# Side-chain choices in a minibinder against a Schaalia hydrolase

Target, L-2-amino-thiazoline-4-carboxylic acid hydrolase from Schaalia: MSAHTNGIGDVPILVKREIEARALAPVYRAIVRELGEERARAILSEAVRELAIAEGAAFADRVDGQTSMRTFIDIQDLWTADNALTHDVLTADDEHYDYKVTHCAYADMYERLGLRDLGTILSCQRDYEFIEGYDDDIVLDRSPSIMMGNDHCLFRYRLRSDDGDAESTTEAD

Starting minibinder, 77 residues: MESIEEKIEEKLEEFFEKFPKRSKLGEDVKEEMKEILKEFINSEGYSYFLFDYIIIIFKQLAKVYERERERERERER

The two are predicted to dock like this:
Amino acid sequence: MSAHTNGIGDVPILVKREIEARALAPVYRAIVRELGEERARAILSEAVRELAIAEGAAFADRVDGQTSMRTFIDIQDLWTADNALTHDVLTADDEHYDYKVTHCAYADMYERLGLRDLGTILSCQRDYEFIEGYDDDIVLDRSPSIMMGNDHCLFRYRLRSDDGDAESTTEAD
Amino acid sequence: MESIEEKIEEKLEEFFEKFPKRSKLGEDVKEEMKEILKEFINSEGYSYFLFDYIIIIFKQLAKVYERERERERERER
Repeated sequence: MSAHTNGIGDVPILVKREIEARALAPVYRAIVRELGEERARAILSEAVRELAIAEGAAFADRVDGQTSMRTFIDIQDLWTADNALTHDVLTADDEHYDYKVTHCAYADMYERLGLRDLGTILSCQRDYEFIEGYDDDIVLDRSPSIMMGNDHCLFRYRLRSDDGDAESTTEAD
Repeated sequence: MESIEEKIEEKLEEFFEKFPKRSKLGEDVKEEMKEILKEFINSEGYSYFLFDYIIIIFKQLAKVYERERERERERER
């Protein structure tokens, strides 16, 4: 058993994402038949968003809301466990956590299930939404991404700065 | 003492009491959810502990779906 748990009996997060994908996809397809793909994707995306924010908040509660870059770095094993991500940590300190992912088993899992086209909704958007629920002083910039067809993901987490640093978020386009 | 199947049937009935009866999606969704839950029952160790988690996921999607359908009805007025 890992020293870190994800809140449902030590189920690896890769397994959770597969369970979620297998549960949500058929319901999503039923919604597509009724409302069309654009609206079905919006409904699925908002549902995943709310789940991810709640999951982030639940992890924050484990440290009584006393979150930091260090507490966030400490839980990342849950996502990388069992080689779910092949990654290189570039920076990891009190203010920055940057890493490069060169292989993503989540993407492989969605491909195996025939759900790769939903992978950004079912998984990748959660990275932003999880941190939103976990600690609103931590900001993520992730570009590029494997799920969108690139050869790596680059994750850059940093502490929120004064409003004068909004330049960096507009340049992430 | 309840079997796992009895617990699943109870939870599914409780959950589907909240779907609008006129929604055709509710019946298709119910059948898909039943098949998914049966599949996980057959898996040792994970199915029982994940049952409530899958129900939470289904409740969330249903909530967002109903919210969007309400927004649609308002736009059609």

The site was mostly helical. Target Ile19, Ala23, Leu24, Val27, Ile31, Ile43, Ala47 and Leu51 formed a hydrophobic surface, bordered by charged residues including Glu20, Glu34, Arg39, Glu46 and Glu50. The binder met it with helices 2 and 3. All structures and binding effects here were computed, and none was measured. Each variant was made from the running best and compared with it.

## 1. F40W, L61K, V64P and E72I

Binder Phe40 touched target Ile19, and binder Glu72 paired with target Arg39. In binder helix 3, Leu61 sat among target Leu24, Val27, Ile31, Ile43 and Leu44, while Val64 met target Ile43, Glu46 and Ala47.

Computed binding went down sharply, and the model could not place the binder reliably. A charge in a hydrophobic patch and a proline within a helix were both plausible causes, though neither was isolated.

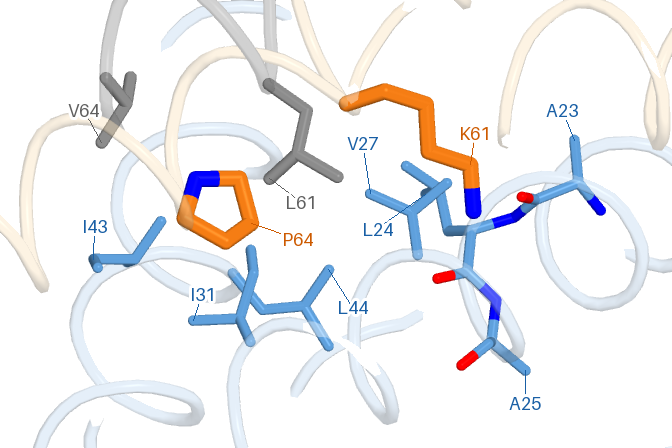
L61K and V64P laid onto the earlier pose near target Leu24, Val27, Ile31 and Ile43, with old side chains gray, new ones orange and target residues blue. Only one of the repeated predictions is pictured each time, with dashes for its possible hydrogen bonds; only those that persist from model to model count as bonds in the text.

## 2. V29I, L50K, F58K and V64L

The binder's Val29 had touched target Val27, its Leu50 target Ile8 and Ile19, and its Phe58 target Ala23 and Val27. Its Val64 lay against the target helix bearing Ala47.

This was a far poorer predicted binder, with no dependable binding arrangement. The lysines may have been costly, since nonpolar neighbours cannot replace the water around a charge.

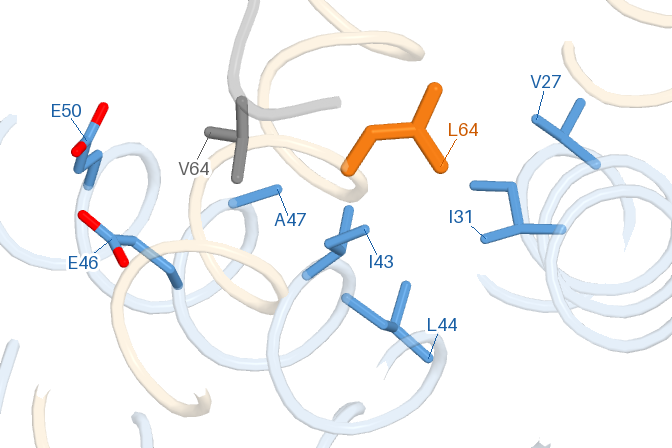
V64L laid onto the earlier pose beside target Ile43, Glu46 and Ala47.

## 3. I57N

Binder Ile57, in helix 3, rested against target Glu20, Leu24 and Leu51.

Computed binding stayed about level, so the starting design remained the running best. Of those partners, asparagine kept only Leu24, and salt bridges elsewhere to target Arg33 and Glu34 disappeared. Position 57 apparently did not need a hydrophobic side chain.

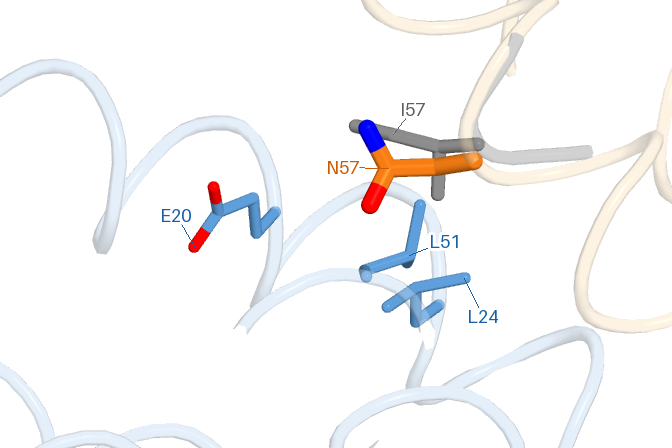
I57N with target Glu20, Leu24 and Leu51.

## 4. L50F and L61A

Both leucines belonged to binder helix 3. Leu50 contacted target Ile8 and Ile19, and Leu61 reached into the patch around target Val27 and Ile31.

The pair was predicted to impair binding severely, leaving the complex uncertain. Alanine probably left a hollow in the patch, although the bulkier phenylalanine could also have contributed.

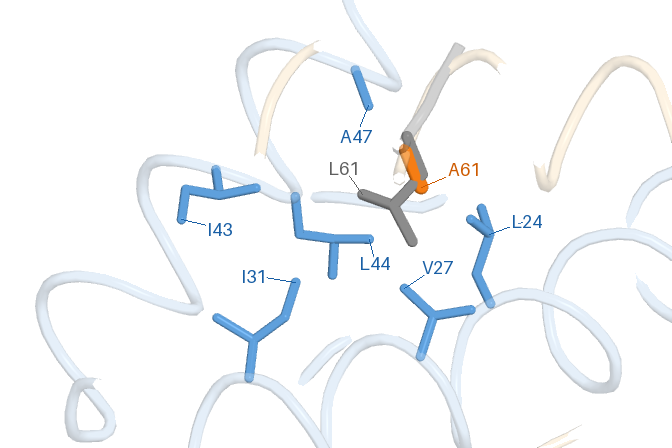
L61A among target Leu24, Val27, Ile31, Ile43 and Leu44.

## 5. V64K

Binder Val64 nestled against Ile43, Glu46 and Ala47 on a single target helix.

By the model, this variant was much less likely to bind, and no trustworthy pose emerged. Lysine might seem a natural partner for target Glu46, but the spot probably had too little room and water for a long, charged side chain.

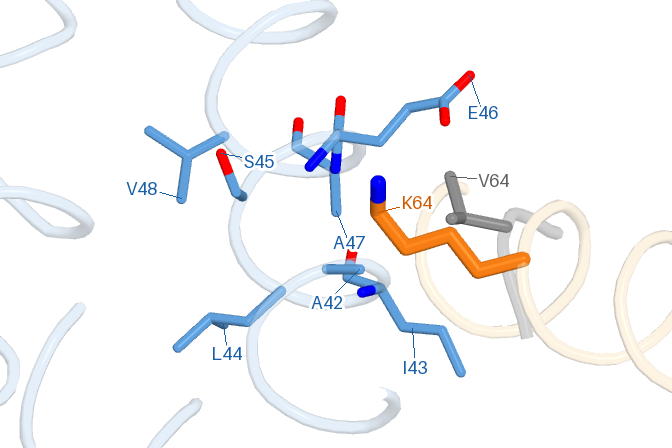
V64K laid onto the earlier pose against target Ile43, Glu46 and Ala47.

## 6. V29N, F40W, F58Y and R69E

Binder Val29 and Phe58 both contacted target Val27, binder Phe40 covered target Ile19, and binder Arg69 formed a salt bridge with target Glu34.

Computed binding fell steeply, and the new contacts could not be established. Added polarity near target Val27, extra bulk near Ile19 and repulsion from Glu34 were all possible reasons.

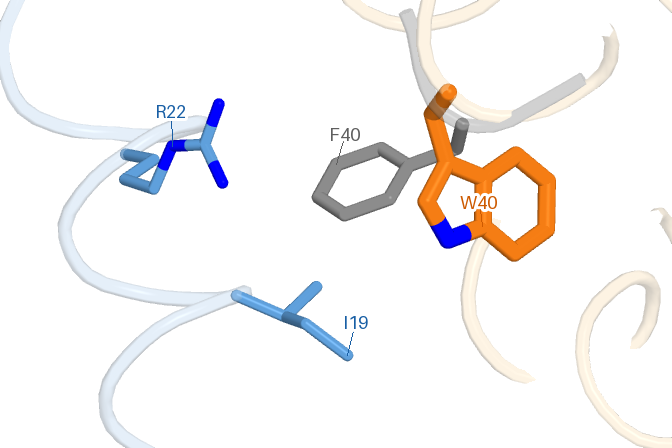
F40W laid onto the earlier pose near target Ile19 and Arg22.

## 7. I57M

Flexible methionine replaced the branched binder Ile57, which touched target Glu20, Leu24 and Leu51.

Predicted binding was essentially unchanged, and the replacement was not kept. Methionine retained target Glu20 and Leu24 but lost Leu51, while binder Phe58 picked up target Leu24. Position 57 again looked tolerant.

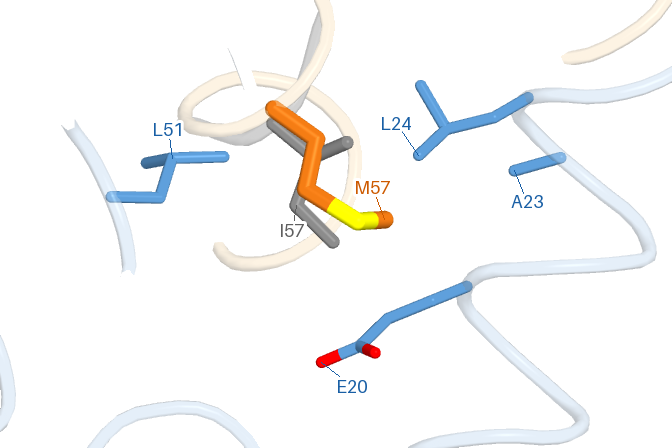
I57M with target Glu20, Ala23, Leu24 and Leu51.

## 8. E27Q, I36V, Y53N and I57N

In binder helix 2, Glu27 had no lasting contact and Ile36 touched target Ala23. In helix 3, Tyr53 lay against target Ile8 and Lys16 and hydrogen-bonded to target Glu20, which binder Ile57 also touched.

Computed binding went up, and all four replacements entered the running best. Binder Val36 reached target Pro26 as well as Ala23, and binder Asn53 preserved the hydrogen bond. Binder Phe49 and Phe58 gained target Val11 and Leu24, respectively. Smaller side chains may have let the helices settle closer. I57N had been neutral alone, and no single replacement could be credited.

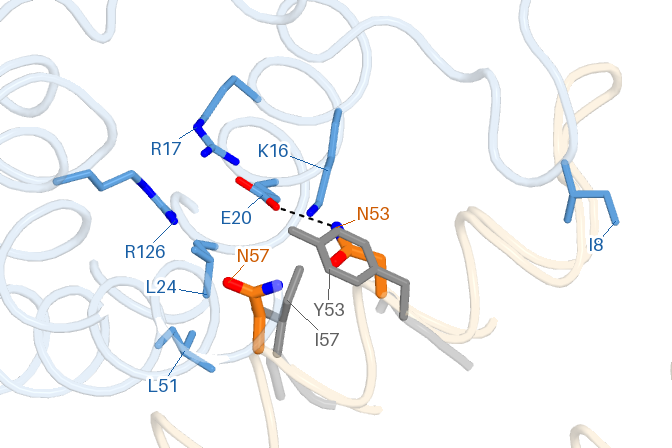
Y53N and I57N near target Ile8, Lys16, Glu20 and Leu24.

## 9. I56Y

Binder Ile56, in helix 3, only grazed target Leu51.

The result was a poorer predicted binder, even though tyrosine made fuller contact with that leucine. The contacts did not explain the decline.

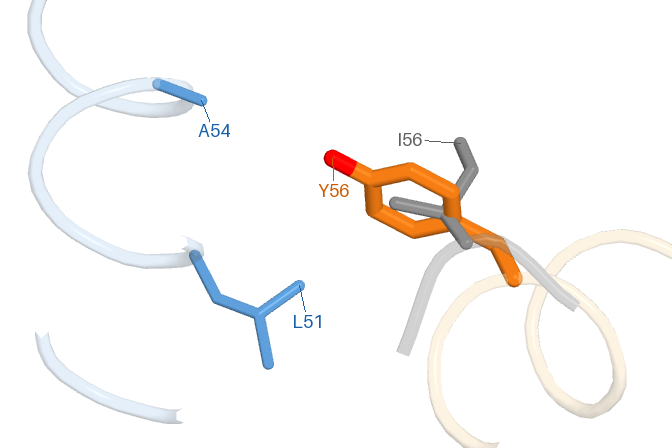
I56Y beside target Leu51 and Ala54.

## 10. E32W

Binder Glu32, in helix 2, lay across target Pro26 and Val27.

This replacement was predicted to impair binding. Tryptophan held only Pro26. Despite some gains elsewhere, binder Val29 lost target Ala30 and Ile31, and binder Met33 lost target Val27. The large ring may have pushed this stretch of helix 2 away.

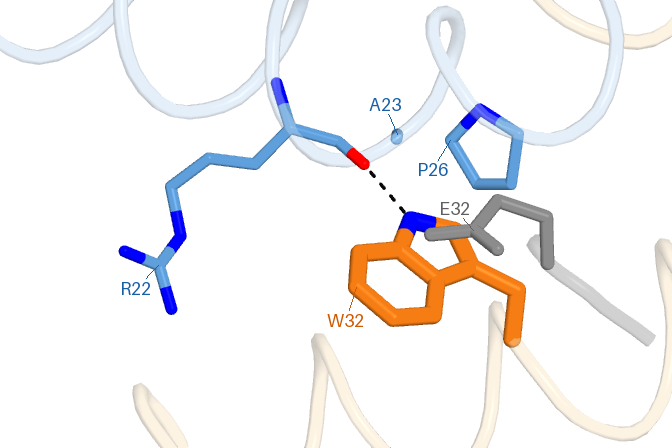
E32W near target Arg22, Ala23 and Pro26, with the old binder laid onto the new pose.

## 11. N57H

In the running best, binder Asn57 touched target Leu24.

The variant was about as likely to bind, by the model, so asparagine stayed. Histidine added target Glu20 and Leu51 and a hydrogen bond to target Arg126, while binder Asn53 lost target Lys16. Extra contacts at this position brought no clear benefit.

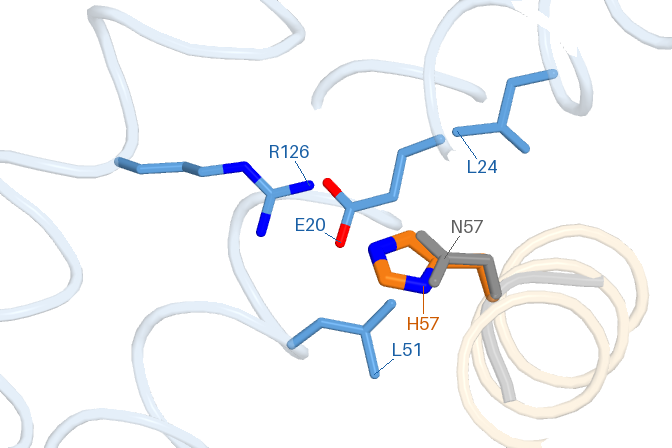
N57H with target Glu20, Leu24, Leu51 and Arg126.

## 12. V29I and E68D

Binder Val29, in helix 2, now contacted target Ala30 and Ile31. Binder Glu68, in helix 3, leaned on target Ile43.

Together the replacements were predicted to improve binding, and both were carried forward. Binder Ile29 kept target Ile31, while binder Asp68 kept target Ile43 and gained a salt bridge to target Arg39. The shorter acid may have positioned its charge better, though its effect was not separated from the isoleucine's. V29I had also appeared in variant 2, suggesting that the other replacements caused that decline.

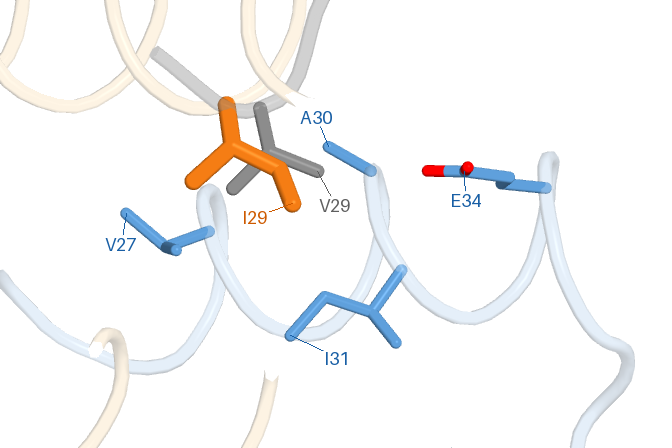
V29I near target Val27, Ala30, Ile31 and Glu34.

## 13. L25I, I29N, V64H and R67K

The binder's Leu25 brushed target Glu34, and its Ile29 touched target Ile31. Its Val64 still met target Ile43, Glu46 and Ala47, and its Arg67 bridged to target Glu46 and Glu50.

Computed binding dropped a long way, with no convincing placement of the binder. Every variant that replaced Val64 fared similarly, consistent with a tight space there, although only V64K tested that position alone.

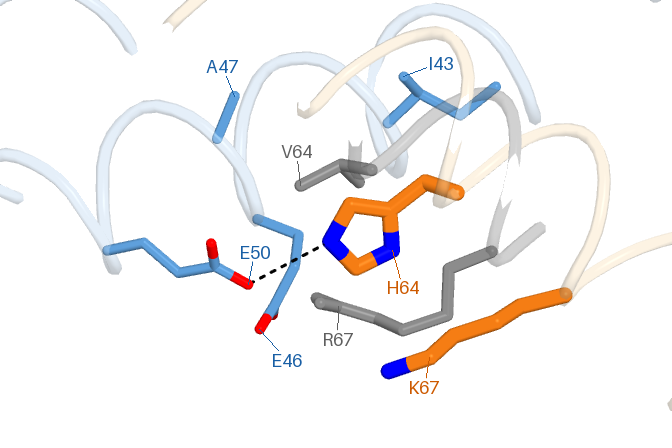
V64H and R67K facing target Ile43, Glu46, Ala47 and Glu50.

## 14. F40V

Binder Phe40 extended from helix 2 to target Ile19.

By the model, the variant was less likely to bind. Valine made no persistent target contact, though binder Leu50 gained target Val11. Valine was presumably too short to span the gap that the ring had crossed.

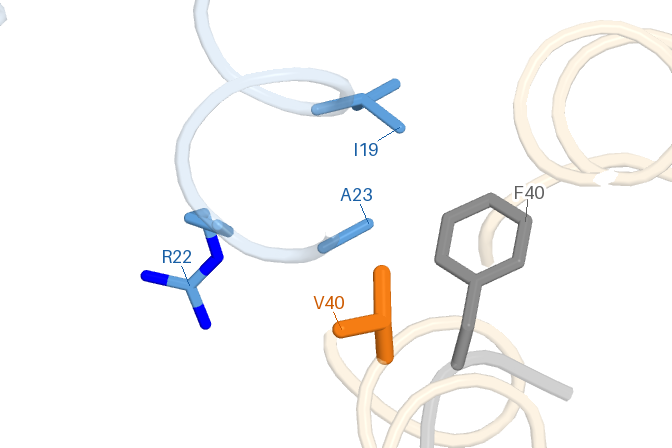
F40V near target Ile19, Arg22 and Ala23.

## 15. Y65V

Binder Tyr65, in helix 3, hydrogen-bonded to target Glu34 and lay against target Leu35 and Ile43.

This was a better predicted binder and became the running best. Valine gave up those contacts for target Ile31. Binder Leu25 gained target Ile31 and Leu35, while binder Ile29 lost target Ile31 and binder Leu61 lost target Ile43. Removing the ring probably allowed a hydrophobic repacking worth more than the hydrogen bond.

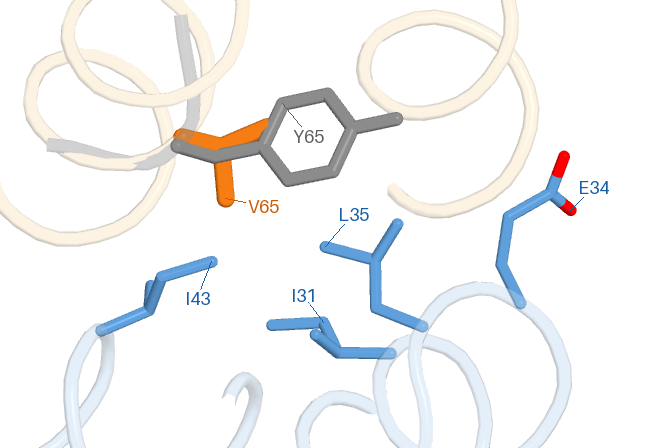
Y65V among target Ile31, Glu34, Leu35 and Ile43.

## 16. I54V and L61V

In binder helix 3, Ile54 covered target Ile19 and Ala23, and Leu61 covered target Val27 and Ile31.

Computed binding went down. Binder Val54 kept only target Ala23, and binder Val61 merely skimmed its patch. Both stayed hydrophobic, so lost reach was the likely cause, as suspected for L61A.

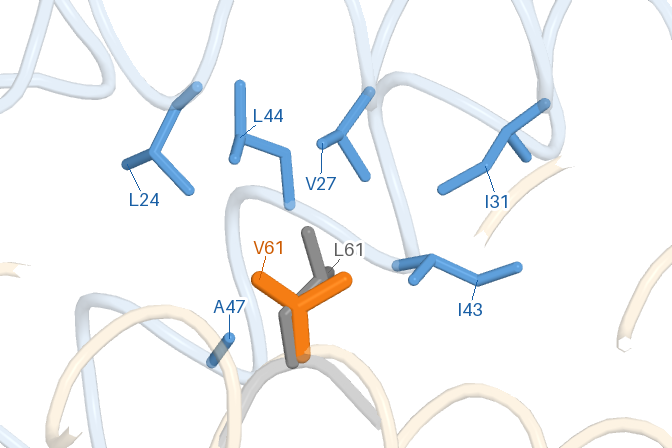
L61V with target Leu24, Val27, Ile31 and Ala47.

## 17. D52E and I56E

In binder helix 3, Asp52 had no regular target partner, and Ile56 made only glancing contact with target Leu51.

Predicted binding hardly moved, and the running best stood. Each glutamate engaged the target as little as its predecessor, probably leaving the charges in water. Position 56 thus accepted an acid, although tyrosine had been unfavorable.

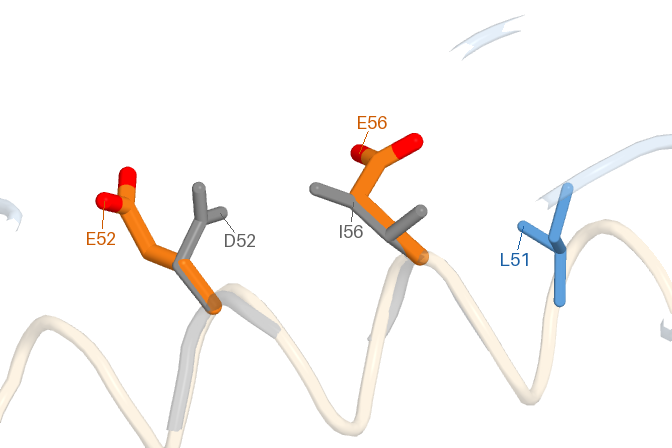
I56E and D52E with target Leu51.

## 18. K7R, L25M, F40M and L50Q

Binder Lys7, in helix 1, made no sustained target contact. Binder Leu25 touched target Ile31, Glu34 and Leu35, while binder Phe40 and Leu50 shared target Ile19.

The combination was predicted to impair binding. The binder's Arg7 stayed out of contact, its Met25 lost target Ile31, and its Met40 shifted to target Ala23. Its Gln50 still met target Ile19, but with a polar side chain. Poorer packing around these target isoleucines may have been responsible, although other binder residues moved in to touch them.

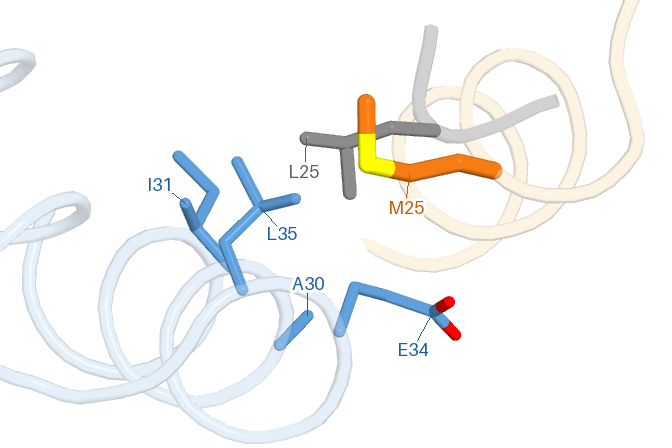
L25M near target Ala30, Ile31, Glu34 and Leu35.

## The resulting design

Variant 15 was the overall best and a far better predicted binder than the start. It carried E27Q, V29I, I36V, Y53N, I57N, Y65V and E68D.

Final sequence: MESIEEKIEEKLEEFFEKFPKRSKLGQDIKEEMKEVLKEFINSEGYSYFLFDNIIINFKQLAKVVERDRERERERER

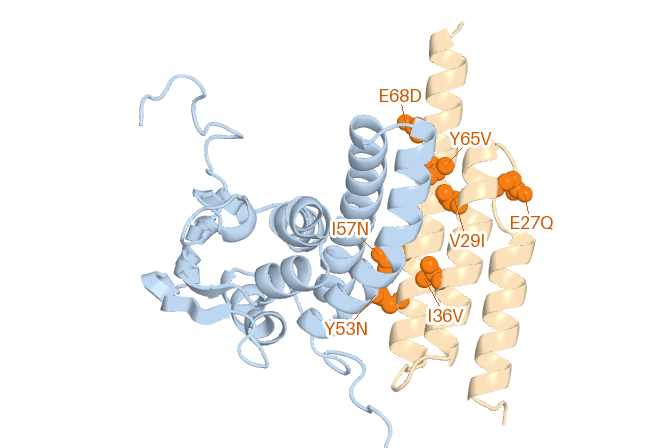
The final complex, with the target pale blue, the binder pale orange and side chains that differ from the start as orange spheres.

## What this target wants from a binder

The predictions favored a hydrophobic face with carefully matched side-chain sizes. Binder Phe40, Leu50 and Ile54 covered target Ile19, while binder Leu25, Ile29, Phe58 and Leu61 lined the target helix from Ala23 to Leu35. Compact valines suited binder position 64, against target Ile43 and Ala47, and position 65, against target Ile31.

Around that face, the favored design offered polar partners: binder Asn53 for target Glu20, binder Gln60, Arg67 and Arg71 for the target's Glu46 and Glu50 patch, and binder Asp68 for target Arg39. Binder position 57 accepted polar and nonpolar residues alike.

The predictions argued against lysine at binder position 64, valine at 40, and large aromatic rings at 32 or 56. Combined replacements also cautioned against shortening binder Leu61, charging the hydrophobic face or putting proline in helix 3. An added contact or hydrogen bond was not enough by itself to raise computed binding.